# Tuning a minibinder against a mussel C-type lectin

The target is a C-type lectin domain-containing protein from Mytilus: MSFIYNKDTKRCILHSKTFKYCQPKETETGWNMYLLTEIGSRCPSDIGGFMHYRHLDLCYNFNPEHYIDYLGHIKQTCSSYSGELLRIDSQERQTYIEHILEGRTTTRVAIQGHSNNPGNVWTFDDGTQLPYTNWRSGDPAYGSHLQIFTNDAWTSQDKLELNKNNIFLCERIP

The starting minibinder has 66 residues: SYSDYLFKLFMKEKKDGTRIVRLFQIDPKGKKEEVAELIGKASDKELERFLRRIEKKYNKRIVPIN

Computed backbone of the complex, before any changes:
Amino acid sequence: MSFIYNKDTKRCILHSKTFKYCQPKETETGWNMYLLTEIGSRCPSDIGGFMHYRHLDLCYNFNPEHYIDYLGHIKQTCSSYSGELLRIDSQERQTYIEHILEGRTTTRVAIQGHSNNPGNVWTFDDGTQLPYTNWRSGDPAYGSHLQIFTNDAWTSQDKLELNKNNIFLCERIP
Amino acid sequence: SYSDYLFKLFMKEKKDGTRIVRLFQIDPKGKKEEVAELIGKASDKELERFLRRIEKKYNKRIVPIN
């Protein structure tokens, strides 16, 4: 399929993958982001508006978070959906999350993971040790809870950034 | 099938009324490719028609993530 610039309306019509005509030259800021999700989702539809990614059979949602001492609130919110904070337990999940976060103005993203010990053992809420990590250089540091930076690397923190666009991700069983 | 691909869609309306839509396809290995683009002073109906063509082509639904 190819596209042709419509000179009468100055708009672009859908084009094949090998031809691009009307590429924007502006910066990435100010964009509204959308995903294309599966028709016939395996995700429960009763609450929380969970999106389905069929390749990983993952059901997840985005939640804004405004509280600096966020931890109780986000766990309660995910539980109210009959879910939990998102686990990133593989490079495949990490890669997908990187793509859905790309271009957002979000500062920090809270996901499942904490340390109960000075020895830096990190676990999910069920006590399972993390099988995959993506720590930023110098992390984990002094914080005891897992967050993603805007550059997709992980950091250990106890607070969100004040006056910033923070979110948390929940997951639910399909 | 397209069920193994991630699709991200970006939309912006400039102050002069220009509407910009960009659709990116990411395969399971992370290869990113722009597969559709609209730039111009499209009406609401023209924009809706373009978006519905995308949904039909890929058998997907467009949902916001902001």

The site centers on a target strand running from N32 to E38. The binder's first and fourth strands form backbone hydrogen bonds with it, while their side chains meet target Y34 and L36. Nearby lie target W31 and a helix carrying Y96, H99 and I100.

All structures and binding changes here come from computational predictions, not measurements. Each design is built on and compared with the incumbent, the best design so far. Substitutions always refer to the binder.

## F50L

Problem: F50, in the binder's helix, rests against target L14. How does the smaller leucine fare?

Solution: Predicted affinity is about the same, and the starting design stays. Leucine only grazes target L14 and the binder shifts, suggesting that this contact is dispensable.

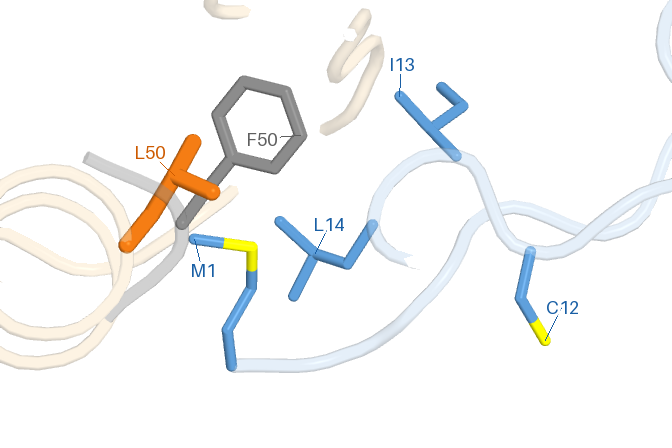
F50L with target M1, C12, I13 and L14, showing the old side chain in gray, the new one in orange and target residues in blue. Here and below, any dashes link polar atoms that lie close in one sampled model; the discussion ignores those that don't recur across predictions.

## Y5R

Problem: Y5, in the binder's opening loop, only brushes target Y53. What does arginine do here?

Solution: The substitution is predicted to be harmless but is not kept. Although the binder shifts, arginine makes the same marginal contact, which may explain the tolerance.

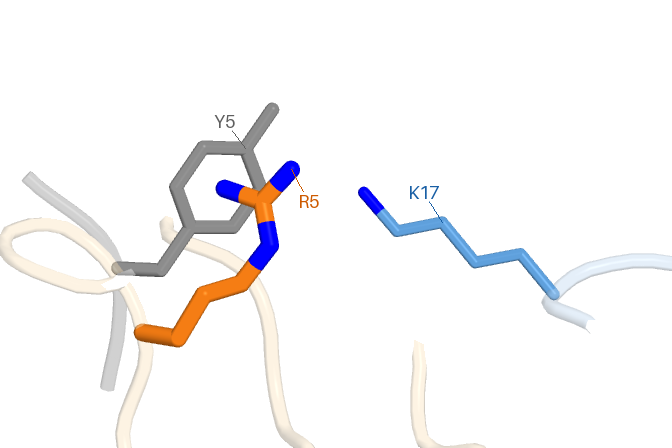
Y5R with target K17.

## P64R

Problem: P64, on the binder's fourth strand, lies against target Y34. What happens with arginine?

Solution: Predicted affinity rises, and this design becomes the incumbent. In a shifted pose, arginine keeps the contact with target Y34 and also touches and hydrogen-bonds to N32. Its long stem and polar tip probably suit this pairing of an aromatic ring and an amide.

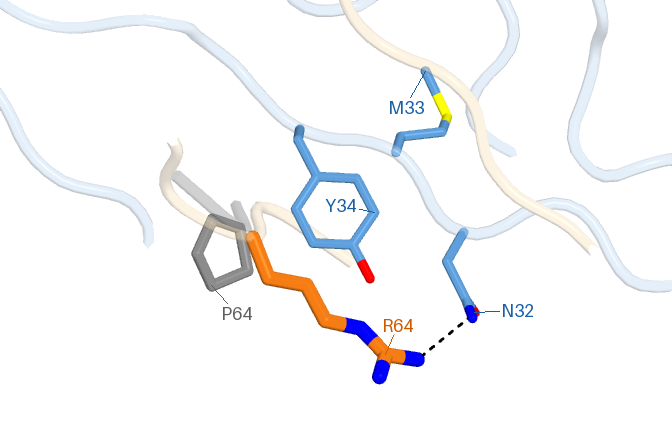
P64R with target N32, M33 and Y34.

## A42P, R52K and K60A

Problem: Binder A42, in a loop, and R52, in the helix, have no lasting target contacts. K60, on the fourth strand, touches target L36 and T37 and forms a salt bridge with E38. What do proline, lysine and alanine, respectively, do together?

Solution: The combination is computed to be strongly favorable, and all three are carried forward. Binder P42 and K52 still make no lasting contact, and A60 touches only target L36. Elsewhere, binder Y2 reaches target E38, while binder K8 and R22 gain hydrogen bonds to target Q23 and the C22 backbone, respectively. Alanine may make room for neighbors, but this design cannot assign credit to any one substitution.

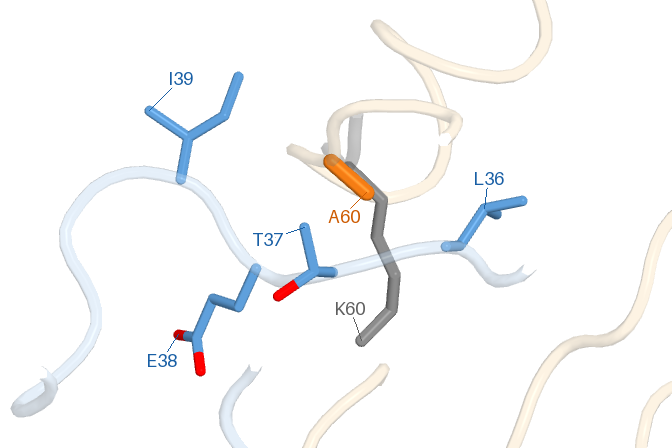
K60A with target L36, T37, E38 and I39.

## S1D

Problem: S1, at the binder's N-terminus, has no consistent partner on the target. Does aspartate matter here?

Solution: It is predicted to be harmful and is dropped. Aspartate finds no partner either, yet other contacts disappear, including binder Y2 against target E38. Nothing at position 1 itself explains the loss.

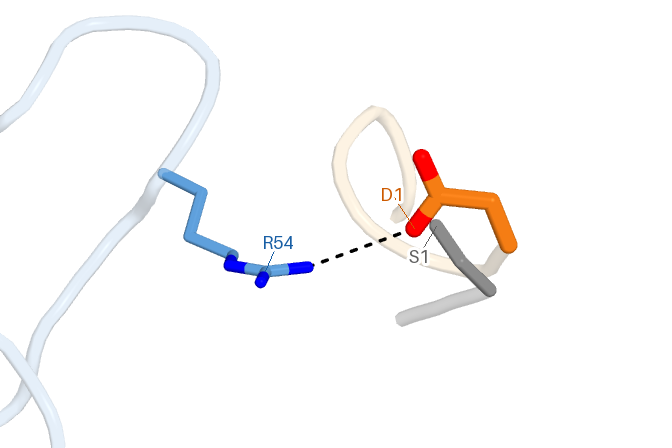
S1D with target R54.

## F10I, E37D and E46M

Problem: F10, on the binder's first strand, sits against target Q23, P24, W31 and M33. Binder E37, on the third strand, skims target I4 and Y5, and binder E46, in the helix, skims target F3. How do isoleucine, aspartate and methionine compare?

Solution: Predicted affinity falls, so the incumbent stays. The binder shifts, isoleucine reaches only target W31 and M33, and the other two positions lose their faint contacts. Removing the broad ring is a plausible cause, though it is not tested alone.

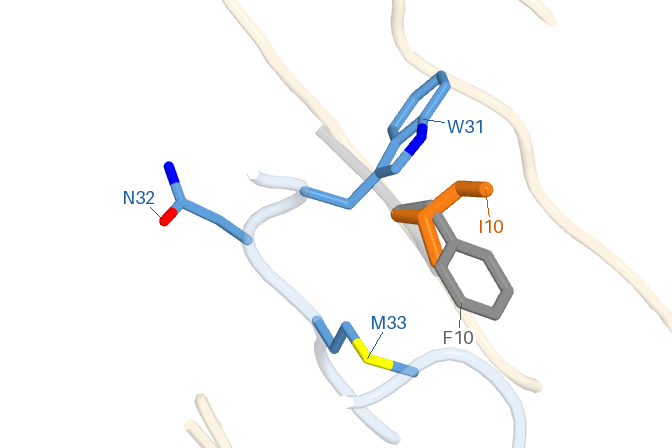
F10I with target W31, N32 and M33, with the old binder overlaid on the new pose.

## E34K

Problem: E34, on the binder's third strand, lightly touches target N6 and T9. What follows from reversing its charge?

Solution: Lysine is computed to be unfavorable and is set aside. It makes no lasting contact, and the binder moves, with its K8 and F10 losing interactions with target Q23. The effect may therefore be indirect.

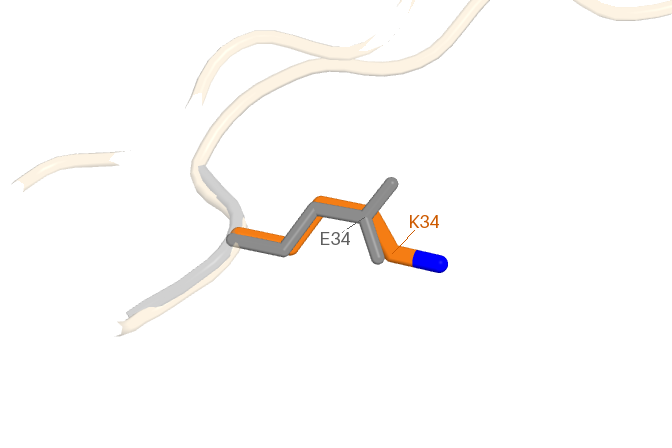
E34K with the old binder overlaid on the new pose and no target residue near enough to draw.

## I65Y

Problem: I65, in the binder's tail, nestles among target M33, Y34, L35 and F62, and its backbone hydrogen-bonds to M33 and R104. How does tyrosine fare?

Solution: Predicted affinity falls sharply, and isoleucine stays. Tyrosine keeps those interactions, leans on target R104 and bonds to the backbone of target I100, but binder Y2, K8 and K12 lose contacts. The larger ring may fit only at the expense of the wider interface.

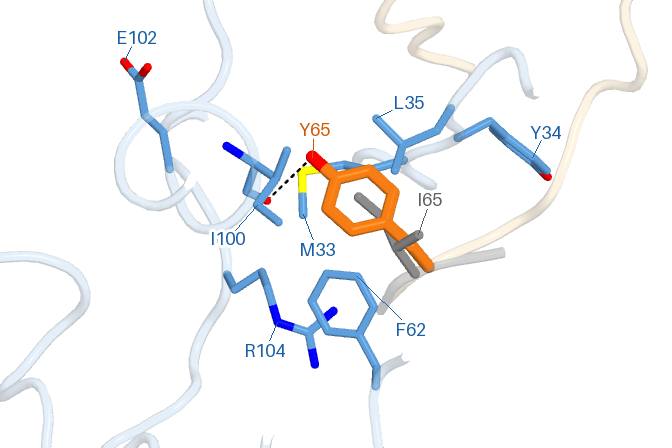
I65Y with target M33, Y34, L35, F62, I100, E102 and R104.

## R53F

Problem: R53, in the binder's helix, just reaches target F3. What does phenylalanine change?

Solution: The substitution is computed to be neutral and is not adopted. The new ring settles against target F3, while binder N66 loses a hydrogen bond to target E26. Closer packing here seems to bring little net benefit.

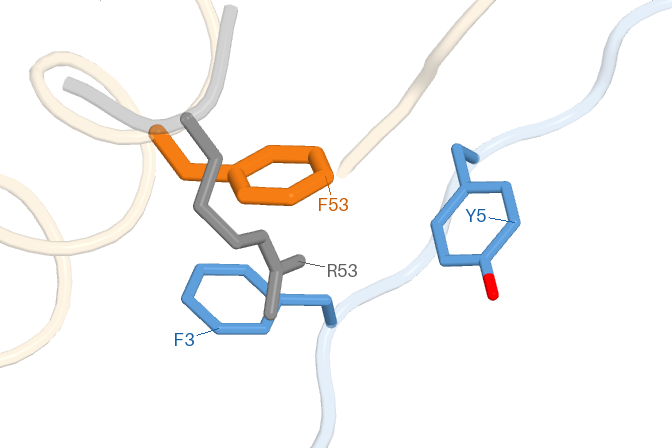
R53F with target F3 and Y5.

## M11N, I39W and G40S

Problem: M11, on the binder's first strand, pairs its backbone with target N32 and touches Y34. Binder I39 and G40, on the third strand, have no regular target contacts. What happens with asparagine, tryptophan and serine?

Solution: Predicted affinity hardly moves, and the incumbent remains. Asparagine keeps the backbone bond but leaves target Y34, tryptophan grazes target K7, and serine finds no partner. The backbone may matter more than the side chain at position 11, although the substitutions could offset each other.

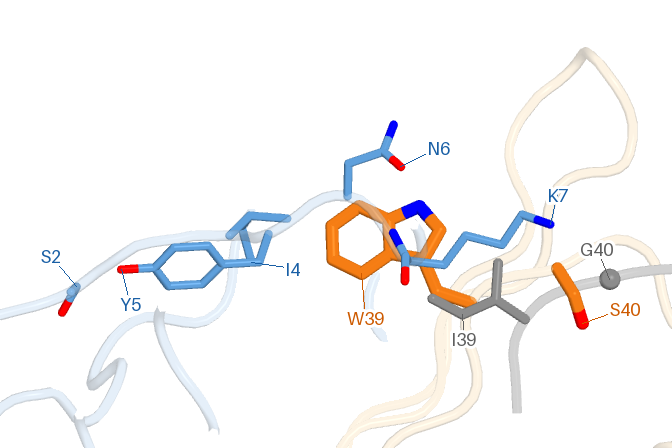
I39W and G40S with target S2, I4, Y5, N6 and K7.

## F7I, R61N and N66K

Problem: Binder F7, on the first strand, touches target L36 and pairs with its backbone. Binder R61, on the fourth, does likewise with target T37 and also touches I39. In the tail, binder N66 lies against target N32 and M33 and hydrogen-bonds to E26 and the backbones of W31 and M33. How do isoleucine, asparagine and lysine compare?

Solution: Together they are predicted to be very harmful, and none is kept. Both backbone pairings survive, but position 61 loses its packing, and lysine trades all the old contacts at position 66 for a backbone bond to target R104. These losses probably contribute, in unknown proportions.

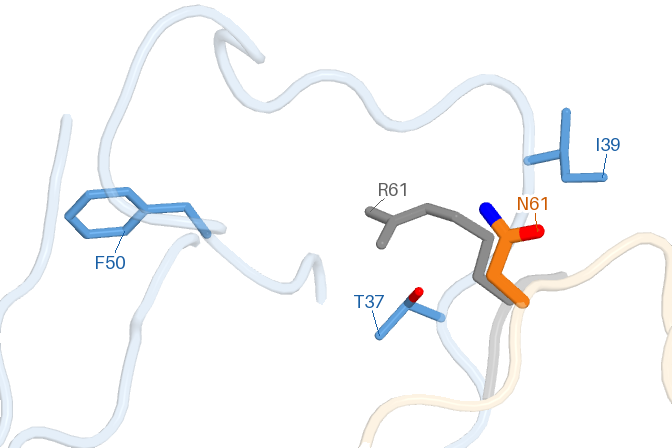
R61N with target T37, I39 and F50.

## R64P

Problem: Binder R64, on the fourth strand, touches target Y34 and hydrogen-bonds to N32. What does restoring proline do in the present incumbent?

Solution: The reversal is computed to be strongly unfavorable, so arginine stays. Proline touches only target Y34, and the binder shifts. This agrees with P64R and suggests that reaching target N32 matters in both backgrounds. Proline's constrained backbone may also suit a strand poorly.

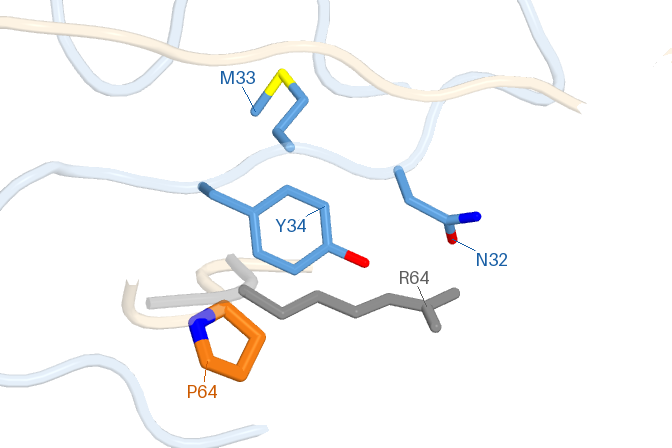
R64P with target N32, M33 and Y34.

## Y2F

Problem: Y2, in the binder's opening loop, rests on target E38 and hydrogen-bonds to the L36 backbone. What happens without its hydroxyl?

Solution: Phenylalanine is predicted to be harmless, leaving the incumbent in place. It loses the hydrogen bond but lies along target L36, T37 and E38, which may compensate.

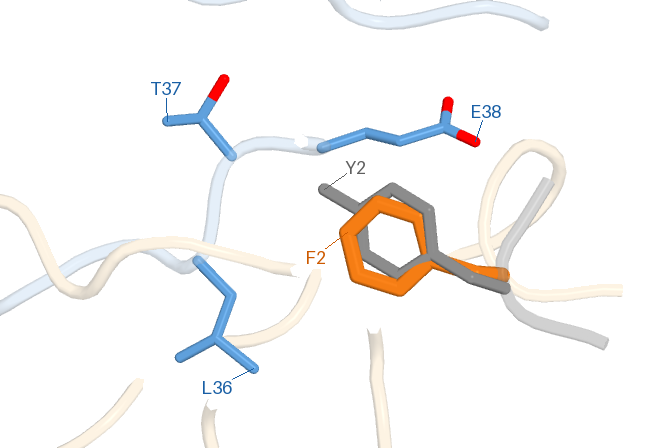
Y2F with target L36, T37 and E38, with the old binder overlaid on the new pose.

## I26Q

Problem: I26, on the binder's second strand, presses against target H99. How does polar glutamine fare?

Solution: Predicted affinity falls, and isoleucine is retained. Glutamine still touches target H99, but binder K8 loses its hydrogen bond to target Q23. A branched hydrophobic residue may better suit both the strand and the histidine ring.

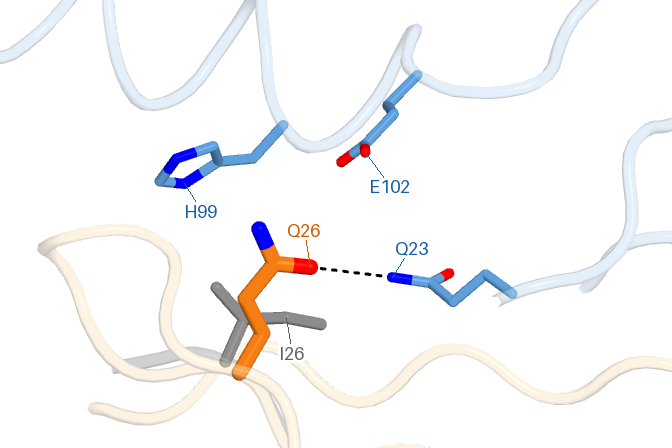
I26Q with target Q23, H99 and E102.

## D4G

Problem: D4, in the binder's opening loop, brushes target Y53 and H55. What does removing its side chain do?

Solution: Glycine is computed to be unfavorable and is not kept. Its backbone gains a hydrogen bond to target Y53, but binder Y2, K12 and R22 lose contacts. Added loop flexibility may outweigh the new bond.

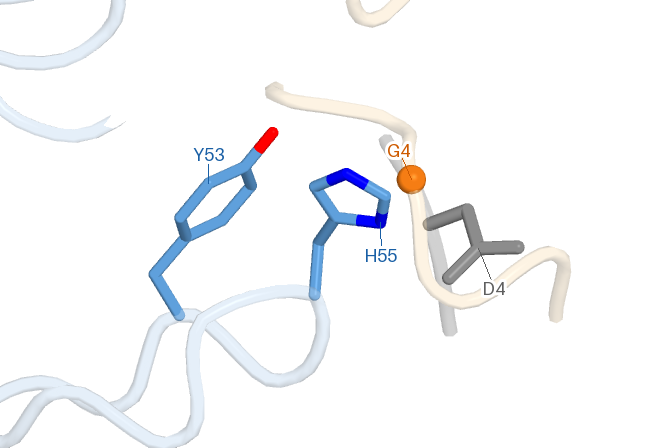
D4G with target Y53 and H55.

## F10W

Problem: Binder F10, on the first strand, covers target Q23, P24, W31 and M33. How does a larger ring compare?

Solution: Predicted affinity is essentially unchanged, and phenylalanine stays. Tryptophan keeps those contacts, adds target K25 and G103, and hydrogen-bonds to Q23, while binder Y2 leaves target E38. Phenylalanine may already cover the useful part of this patch.

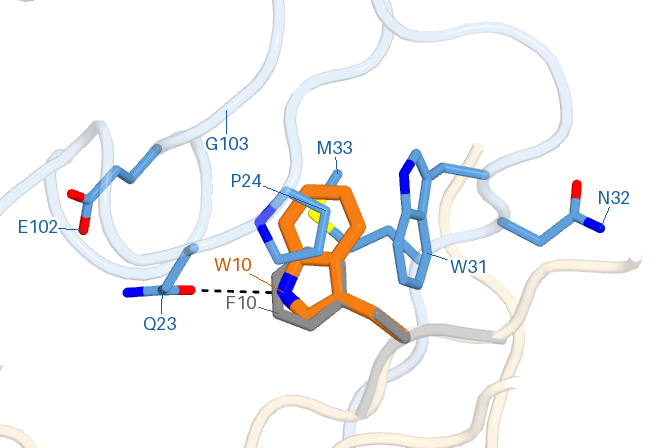
F10W with target Q23, P24, W31, N32, M33, E102 and G103.

## Y2L

Problem: In the opening loop, binder Y2 touches target E38 and bonds to the L36 backbone. What does leucine do here?

Solution: It is predicted to be helpful, making this design the incumbent. Leucine gives up the hydrogen bond and lies along target L36, T37 and E38. Phenylalanine touches the same residues without a gain, so contacts alone do not explain the difference. The smaller side chain may simply fit more comfortably.

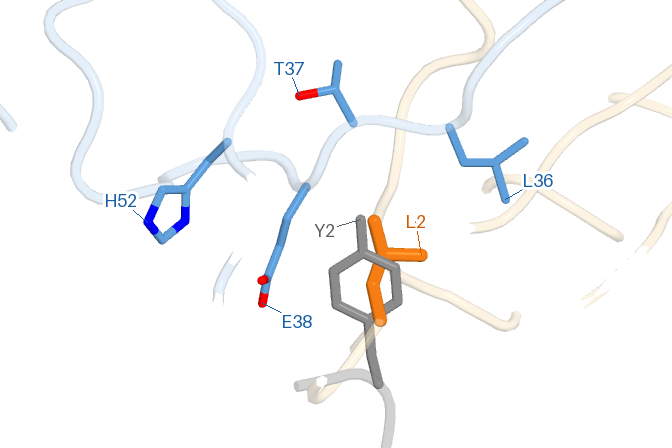
Y2L with target L36, T37, E38 and H52.

## A60R

Problem: A60, on the binder's fourth strand, touches target L36. What happens with a long, positively charged arginine?

Solution: Predicted affinity falls steeply, and alanine stays. Arginine spreads over target L36, T37 and E38, bonding to the L36 backbone and forming a salt bridge with E38. Binder L2 loses its contacts with those same residues. The two side chains appear to compete for one surface, which also fits Y2 reaching it in the design containing K60A.

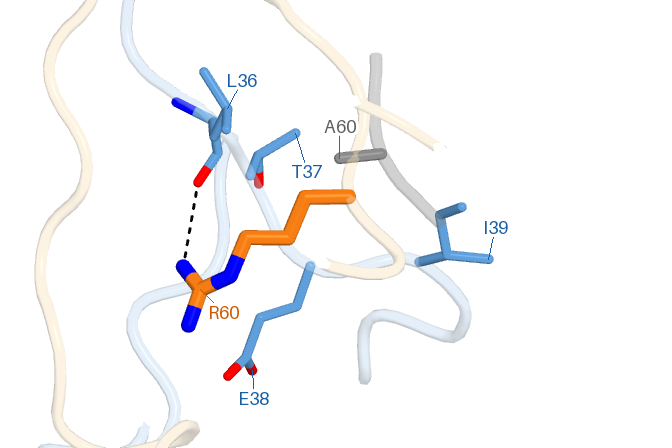
A60R with target L36, T37, E38 and I39.

## The resulting design

The best design overall carries Y2L, A42P, R52K, K60A and P64R. It is computed to be far more favorable than the start, and its interface is predicted with confidence.

Its sequence is: SLSDYLFKLFMKEKKDGTRIVRLFQIDPKGKKEEVAELIGKPSDKELERFLKRIEKKYNARIVRIN

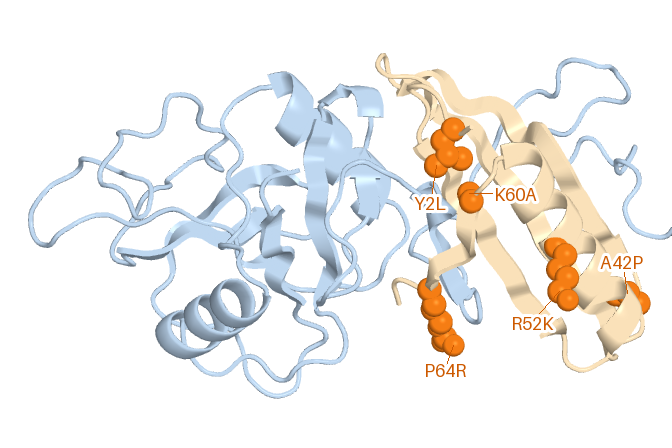
The whole final complex, with the target in pale blue, the binder in pale orange and side chains that differ from the start as orange spheres.

## What this target wants from a binder

The predictions favor backbone pairing along target N32 to T37, supplied by binder positions 7, 9, 11, 61, 63 and 65, with hydrophobic side chains around target Y34 and L36.

On that framework, they favor arginine over proline at binder position 64, where it reaches target N32, and isoleucine over tyrosine at 65. Leucine at 2 and a small alanine at 60 share the surface around target L36. Isoleucine at 26 suits target H99, and either phenylalanine or tryptophan at 10 suits the patch around target W31. Keeping binder R61 and N66 looks prudent, though that evidence comes from combined substitutions.

The predictions disfavor arginine at binder position 60, glutamine at 26 and glycine at 4. They also disfavor aspartate at 1 and lysine at 34, even though neither makes a lasting target contact. A new salt bridge or hydrogen bond is best judged alongside the contacts that the rest of the binder loses.